The target is the DUF4314 domain-containing protein from Kocuria palustris.

Target sequence: MTIQTPNTGDRVRMIGLMDDPTPLPIGSEGTVRIARPDAGQIDVEWDNGSRLILLIEDPFEIIPNR

Starting nanobody, numbered sequentially along the chain: QVQLQESGGGLVQAGGSLRLSCAASEHTFSAYLIGWFRQAPGKEREFVAAINPDGDSTYYADSVKGRFTISRDNAKRTQYLQMSSLKPEDTAVYYCAAGRSLDYVADESRYRYWGQGTQVTVSS

This is the structural model for those sequences.
């Protein structure tokens, strides 16, 4: 498992499903509001309005800003 | 994978107090929203309270507002539900649950991991 810690303002995209009953669709994008690496948590403002918490262990990638 | 274990349940007189604990086996506990649900015999499981990962937002069912207080100690990987002014209608099995959806915190279907439950019995 690769651990990634994006920075505030980075864009992220889901490349696999979260271990969650209602995971975000693969390809969902958002902007990192704040990363909390001591908690393993990334607070993301998802483009679709979701408030799902991103974990550093989730299958996502950091993508270029537009 | 998060494993949760409730403790602190028991028999208490009406008007009394109990503190339930929810302990996690994994250090990633602090990343999760923690909720409590309860199920009385013959009833559907219902939301009681929830607390977001950093502890700055708390949520309560109307039936417990002002009587129950949820808190967490992420360093100890433990969440607490302080129950006061207990009533016989609070009698139930209480479950802690962990999830990551900050939408619909009262919706049990949004919680991924569940404890086995602890019995609370409030006698009249």
């Amino acid at each position: 498992m690769t651990i990634q810690t994006p920075n505030t303002g980075d864009r992220v995209r889901m490349i696999g499903l979260m271990d969650d009953p209602t995971p975000l669709p693969i390809g969902s994008e958002g902007t990192v509001r704040i990363a909390r690496p001591d908690a393993g948590q990334i607070d993301v403002e998802w483009d679709n309005g979701s408030r799902l918490i991103l974990l550093i262990e989730d299958p996502f990638e950091i993508i270029p800003n537009r | 994978q998060v494993q949760l274990q409730e403790s602190g349940g028991g028999l208490v007189q009406a008007g009394g107090s109990l503190r339930l604990s929810c302990a996690a086996s994994e250090h990633t506990f602090s990343a999760y929203l923690i909720g409590w649900f309860r199920q009385a015999p013959g009833k559907e499981r219902e939301f009681v309270a929830a607390i977001n990962p950093d502890g700055d937002s708390t949520y309560y069912a109307d039936s417990v507002k002002g009587r129950f207080t949820i808190s967490r100690d992420n360093a100890k990987r433990t969440q607490y539900l302080q129950m006061s002014s207990l009533k016989p209608e609070d009698t139930a099995v209480y479950y802690c649950a962990a999830g990551r959806s900050l939408d619909y915190v009262a919706d049990e279907s949004r919680y991924r991991y569940w404890g086995q439950g602890t019995q609370v019995t409030v006698s009249s």

All structures and binding effects described here are predicted by computer, and none has been measured at the bench.

The first variant makes two replacements in the starting design, D54L in CDR2 and R112Y in CDR3. The binder's Asp54 only grazes target Arg36, while its Arg112 forms a salt bridge with target Asp19 and rests against Pro21. The binder bearing both is predicted to engage the target far less tightly than the starting design, which remains the incumbent, the best design so far. The variant cannot be placed on the target with confidence. Each replacement removes a charge near an opposite charge on the target, a plausible cause, though their effects cannot be separated.

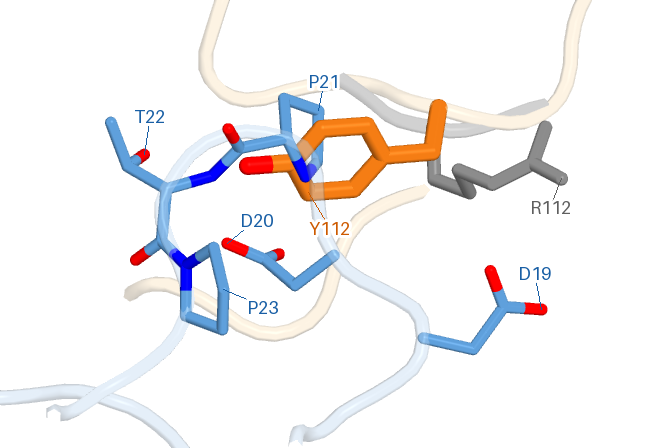
R112Y laid onto the earlier design's pose near target Asp19, Asp20, Pro21 and Thr22, with the old side chain in gray, the new one in orange and target residues in blue. The close-ups each come from a single predicted structure, whose polar contacts are dashed; the text goes by what most predictions agree on, which may be fewer bonds.

A31M lengthens a CDR1 alanine that lightly touches target Ala39, Gly40, Gln41, Ile53 and Leu55. Compared with the incumbent, it is predicted to reduce affinity, and it is dropped. No reliable binding pose emerges. With target residues already so close to a methyl group, there may be too little room for methionine.

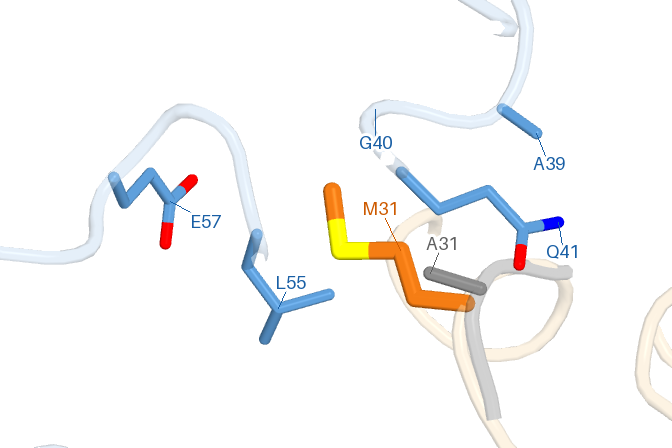
A31M with target Ala39, Gly40, Gln41, Leu55 and Glu57.

R110F puts an aromatic ring in place of a CDR3 arginine at the fringe of target Asp20, Pro21 and Thr22. For this variant, the computed strength of binding shrinks, so Arg110 stays. The arrangement of the complex is uncertain. Arginine may suit this acidic loop better than phenylalanine, which offers neither charge nor side-chain hydrogen bonds.

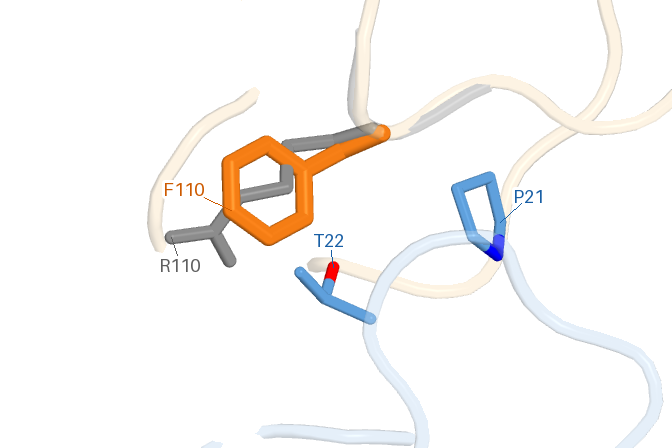
R110F laid onto the earlier design's pose beside target Pro21 and Thr22.

T28R changes a CDR1 threonine that just reaches target Glu57. Set against the incumbent, the variant is predicted to have superior binding, and it becomes the new incumbent. The binder's Arg28 forms a salt bridge with target Glu57 and lies against Ile56, while its Ala31 settles against target Gln41. The gain may come from the charge pair, from a closer seating of CDR1, or from both.

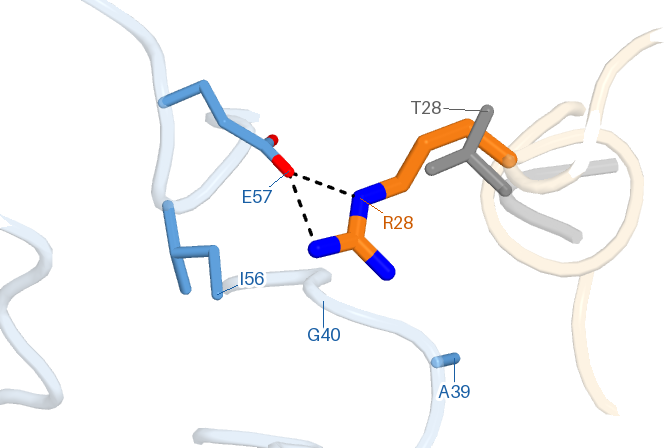
T28R with target Ala39, Gly40, Ile56 and Glu57.

S30V and S101H together replace two serines of the binder. Ser30 in CDR1 brushes target Ala39, and Ser101 in CDR3 brushes target Arg51 and Leu52. Under these replacements, the predicted affinity moves upward, and both join Arg28 in the incumbent. Val30 makes a nonpolar contact with target Ala39. His101 hydrogen-bonds to target Asp20 and Thr22 and fits against them and Leu52. Elsewhere, binder Arg28 gains a hydrogen bond to the backbone of target Ala39, and binder Asp103 meets target Ser50. Both new side chains seem to fill space that serine left open, with histidine supplying the polar atoms the acidic loop can use, but the credit cannot be divided between them.

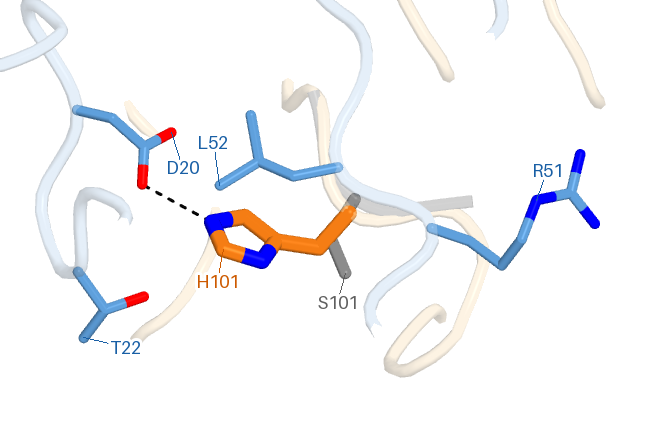
S101H with target Asp20, Thr22, Arg51 and Leu52.

V30S and A31M alter neighbouring positions in CDR1. The binder's Val30 rests on target Ala39, and its Ala31 now lies against target Gln41, with a hydrogen bond from its own backbone. For this variant, the modelled interface binds far worse, and neither replacement is kept. There is no dependable pose to inspect. Loss of the valine contact and crowding by methionine could each contribute.

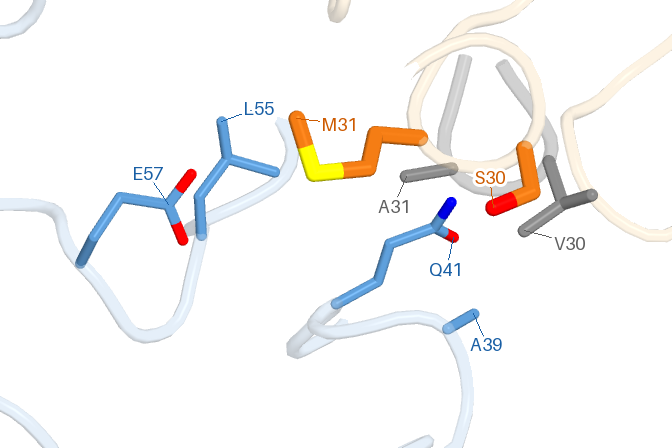
V30S and A31M with target Ala39, Gln41, Leu55 and Glu57.

A31M is next made alone, with Val30 in place, again changing the alanine that sits against target Gln41. The binder bearing it is predicted to engage the target far less tightly than the incumbent does, so Ala31 stays. Met31 keeps the backbone hydrogen bond and touches target Ala39, Gly40 and Gln41, and binder Arg100 gains contact with target Ile53. However, binder Val30 leaves target Ala39, binder Pro53 leaves target Gln41, and binder Arg110 loses its hydrogen bond to target Thr22. The longer side chain appears to make room for itself by shifting the rest of the interface, which would fit the predicted loss in every variant carrying Met31.

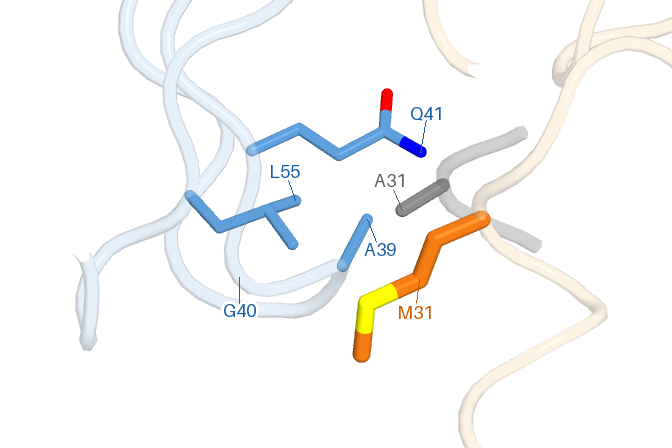
A31M with target Ala39, Gly40, Gln41 and Leu55.

L33K introduces a charge at a CDR1 leucine that has only glancing contact with target Ile53. Compared with the incumbent, it is predicted to reduce affinity sharply, and it is discarded. The variant finds no convincing position on the target. So faint a contact does not explain the size of the loss; leucine may support the binder's own loops, or lysine may be poorly accommodated near a nonpolar surface.

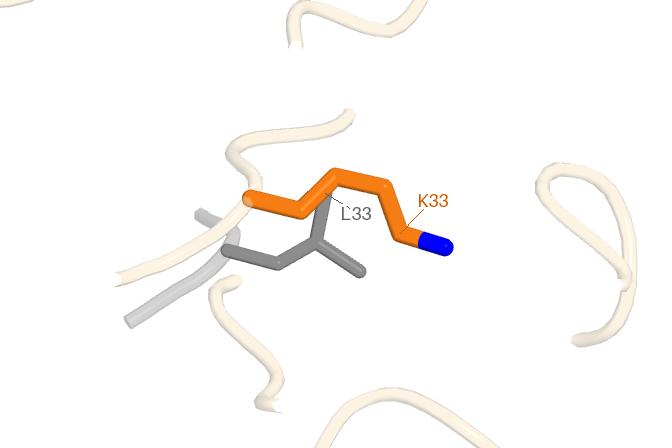
L33K, with no target residue close enough to be drawn.

S109K lengthens a CDR3 serine that skims target Pro21. For this variant, the predicted strength of binding persists at about the same level, and the incumbent keeps Ser109. Lys109 likewise only skims the proline. The side chain probably faces solvent, where its charge finds no partner on the target.

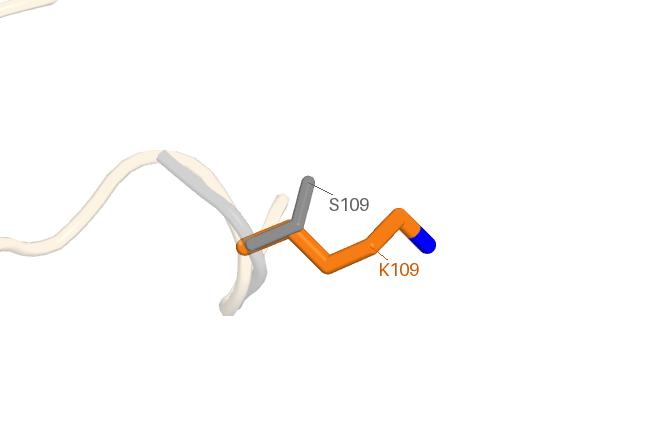
S109K, with no target residue near enough to be shown.

R100F changes a CDR3 arginine in the middle of the interface. The binder's Arg100 lies against target Met18, Leu52 and Leu55, forms a salt bridge with Asp58, and hydrogen-bonds to the backbone of Ile53 through both its backbone and its side chain. Set against the incumbent, the variant's computed binding is far inferior, and Arg100 is retained. No trustworthy pose is obtained. Phenylalanine could offer nonpolar contact, but it cannot reproduce the salt bridge or the side-chain hydrogen bond, which probably anchor the loop.

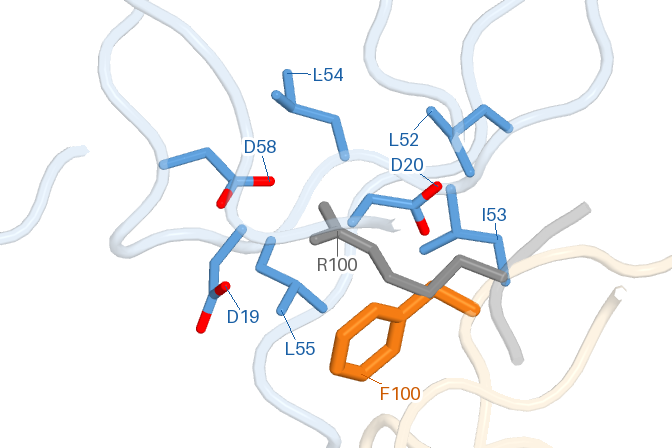
R100F with target Asp19, Asp20, Leu52, Ile53, Leu54, Leu55 and Asp58.

H27I and V30I place two isoleucines in CDR1. The binder's His27 hydrogen-bonds to the backbone of target Asp38, and its Val30 touches target Ala39. Under this pair, the predicted affinity moves downward, and the incumbent is unchanged. Ile30 still meets Ala39, but Ile27 has no lasting contact with the target, and binder Arg110 loses its hold on target Thr22. The missing histidine hydrogen bond is one possible cause and the extra bulk at position 30 another; neither is tested alone.

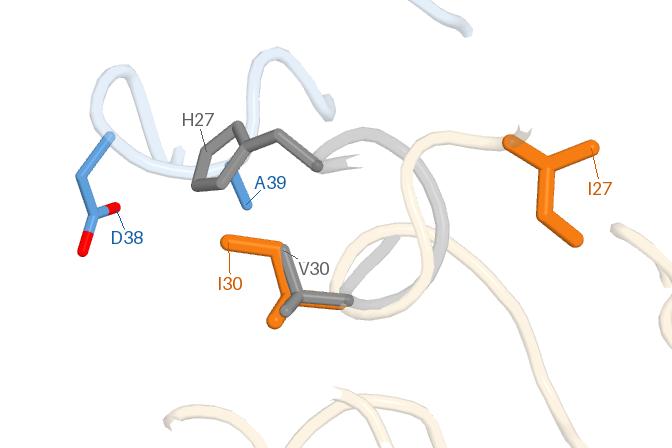
H27I and V30I with target Asp38 and Ala39.

Y111F removes the hydroxyl from a CDR3 tyrosine that makes only marginal contact with target Pro21. For this variant, the interface is predicted to bind worse, so Tyr111 stays. Phe111 has the same marginal contact, leaving the result unexplained by target contacts. The hydroxyl may help hold CDR3 in shape within the binder.

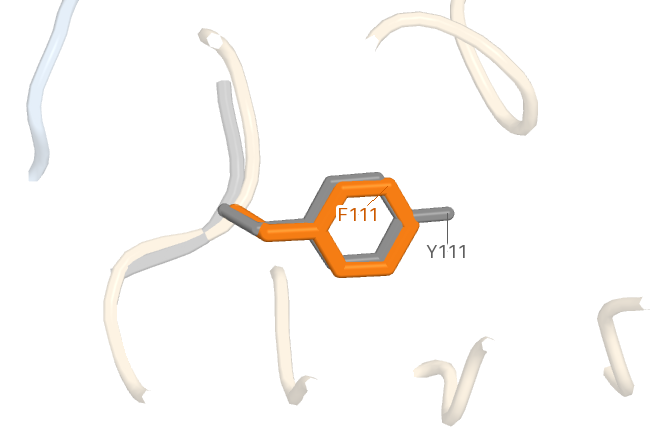
Y111F, with no target residue close enough to be drawn.

Y111S takes the ring away from the same tyrosine at the edge of target Pro21, leaving a small side chain with a hydroxyl. The binder bearing it is expected to engage the target far less tightly than the incumbent does, and it is set aside. Its placement on the target is unresolved. Taken with Y111F, this suggests that the ring supports the loop and that the hydroxyl helps when held at the ring's far end.

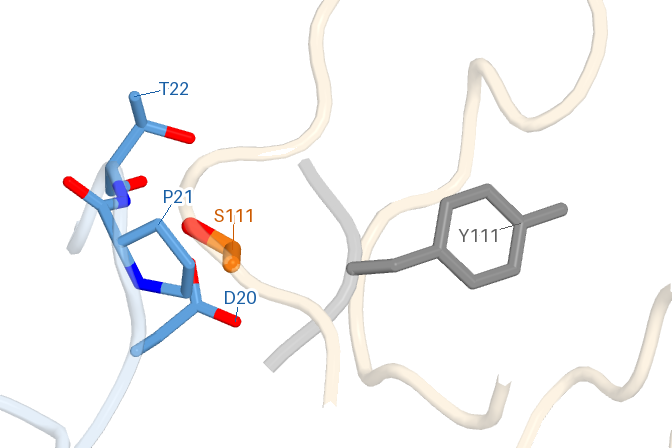
Y111S laid onto the earlier design's pose near target Asp20, Pro21 and Thr22.

R28I replaces the CDR1 arginine that forms a salt bridge with target Glu57 and hydrogen-bonds to the backbone of target Ala39. Compared with the incumbent, it is predicted to enhance affinity, and the variant takes over as incumbent, keeping Val30 and His101. Ile28 has no persistent contact with the target. Binder Tyr32 gains contact with target Leu55, while binder Pro53 loses contact with target Gln41. These contacts do not clearly explain the gain. Since arginine outdoes threonine and isoleucine in turn outdoes arginine, the salt bridge appears dispensable, and this position may act mainly on how CDR1 sits.

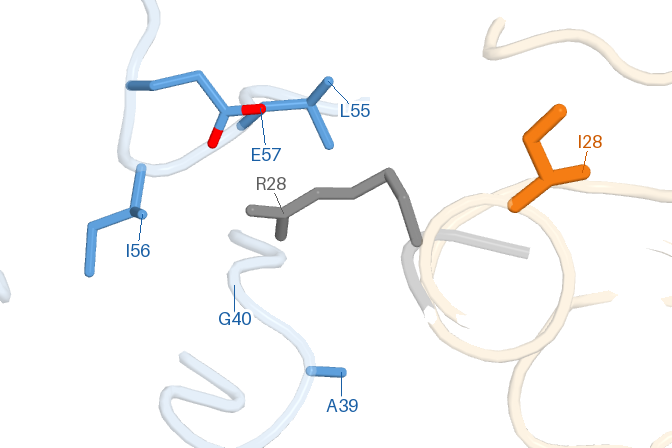
R28I with target Ala39, Gly40, Leu55, Ile56 and Glu57.

R100Q puts a shorter, neutral side chain in place of the CDR3 arginine that pairs with target Asp58, bonds to the backbone of Ile53 and lies among Met18, Leu52, Ile53 and Leu55. For this variant, the computed strength of binding shrinks greatly, and Arg100 stays. The complex has no well-defined pose. Glutamine can donate hydrogen bonds yet fares poorly, as phenylalanine does, so the site probably needs arginine's combination of reach and positive charge.

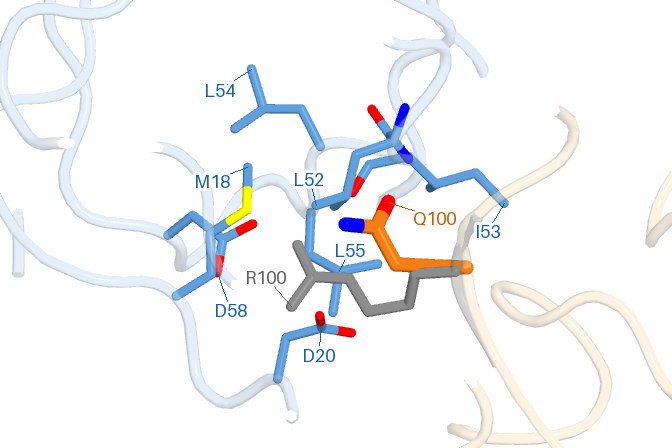
R100Q laid onto the earlier design's pose among target Met18, Asp20, Leu52, Ile53, Leu55 and Asp58.

D103N neutralizes a CDR3 aspartate that touches target Ser50 and Arg51 and hydrogen-bonds to the backbone of Arg51. Set against the incumbent, the variant's predicted binding is practically indistinguishable, and Asp103 is kept. Asn103 preserves the contact and hydrogen bond with Arg51 and adds a bond to the backbone of target Gly49, though it no longer rests against Ser50. Hydrogen bonding to the target's backbone seems to matter more here than charge.

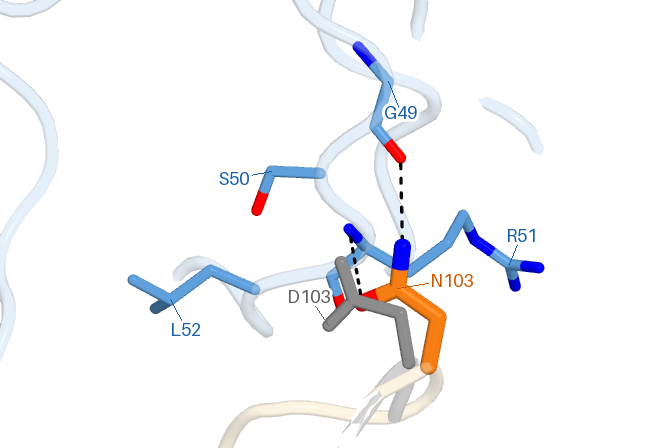
D103N with target Gly49, Ser50, Arg51 and Leu52.

The best design overall is the incumbent established by R28I, which differs from the start by T28I, S30V and S101H. It is predicted to bind far better than the starting design, and its modelled interface is moderately confident.

Final sequence: QVQLQESGGGLVQAGGSLRLSCAASEHIFVAYLIGWFRQAPGKEREFVAAINPDGDSTYYADSVKGRFTISRDNAKRTQYLQMSSLKPEDTAVYYCAAGRHLDYVADESRYRYWGQGTQVTVSS

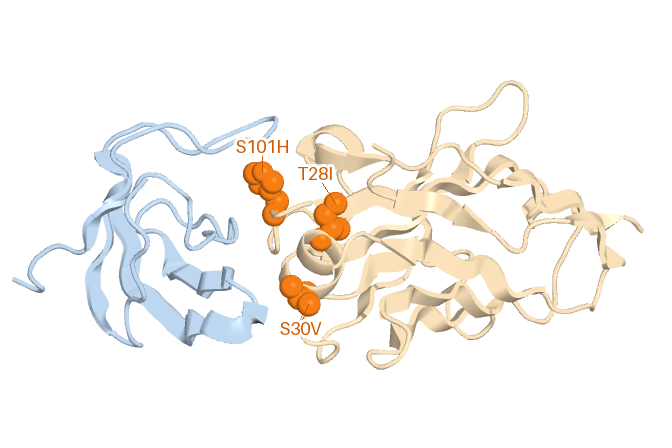
The whole final complex, with the target in pale blue, the binder in pale orange and the side chains that differ from the start as orange spheres.

Against this target, the predictions favor a CDR3 that runs along the stretch from Arg51 to Leu55, with binder Arg100 and Leu102 making backbone hydrogen bonds to target Ile53 and Arg51. Position 100 calls for arginine, whose long side chain crosses nonpolar residues and pairs with target Asp58. The target's loop from Asp19 to Thr22 is best met by polar and basic side chains: histidine at binder position 101 and arginine at 110 and 112. Binder position 103 accepts aspartate or asparagine as a backbone hydrogen-bond partner, and 109 tolerates serine or lysine.

In CDR1, the predictions favor isoleucine at 28, valine at 30 against target Ala39, and a small alanine at 31 against target Gln41, with Tyr32 resting on target Leu55. In CDR2, the best design has Pro53 against target Ile53 and Asp54 paired with target Arg36. The evidence for binder positions 27, 30, 54, 101 and 112 comes only from paired replacements and is less certain. The changes to avoid are added bulk at 31, lysine at 33, loss of the arginines facing the target's acidic residues, and trimming of Tyr111, which appears to matter despite hardly reaching the target.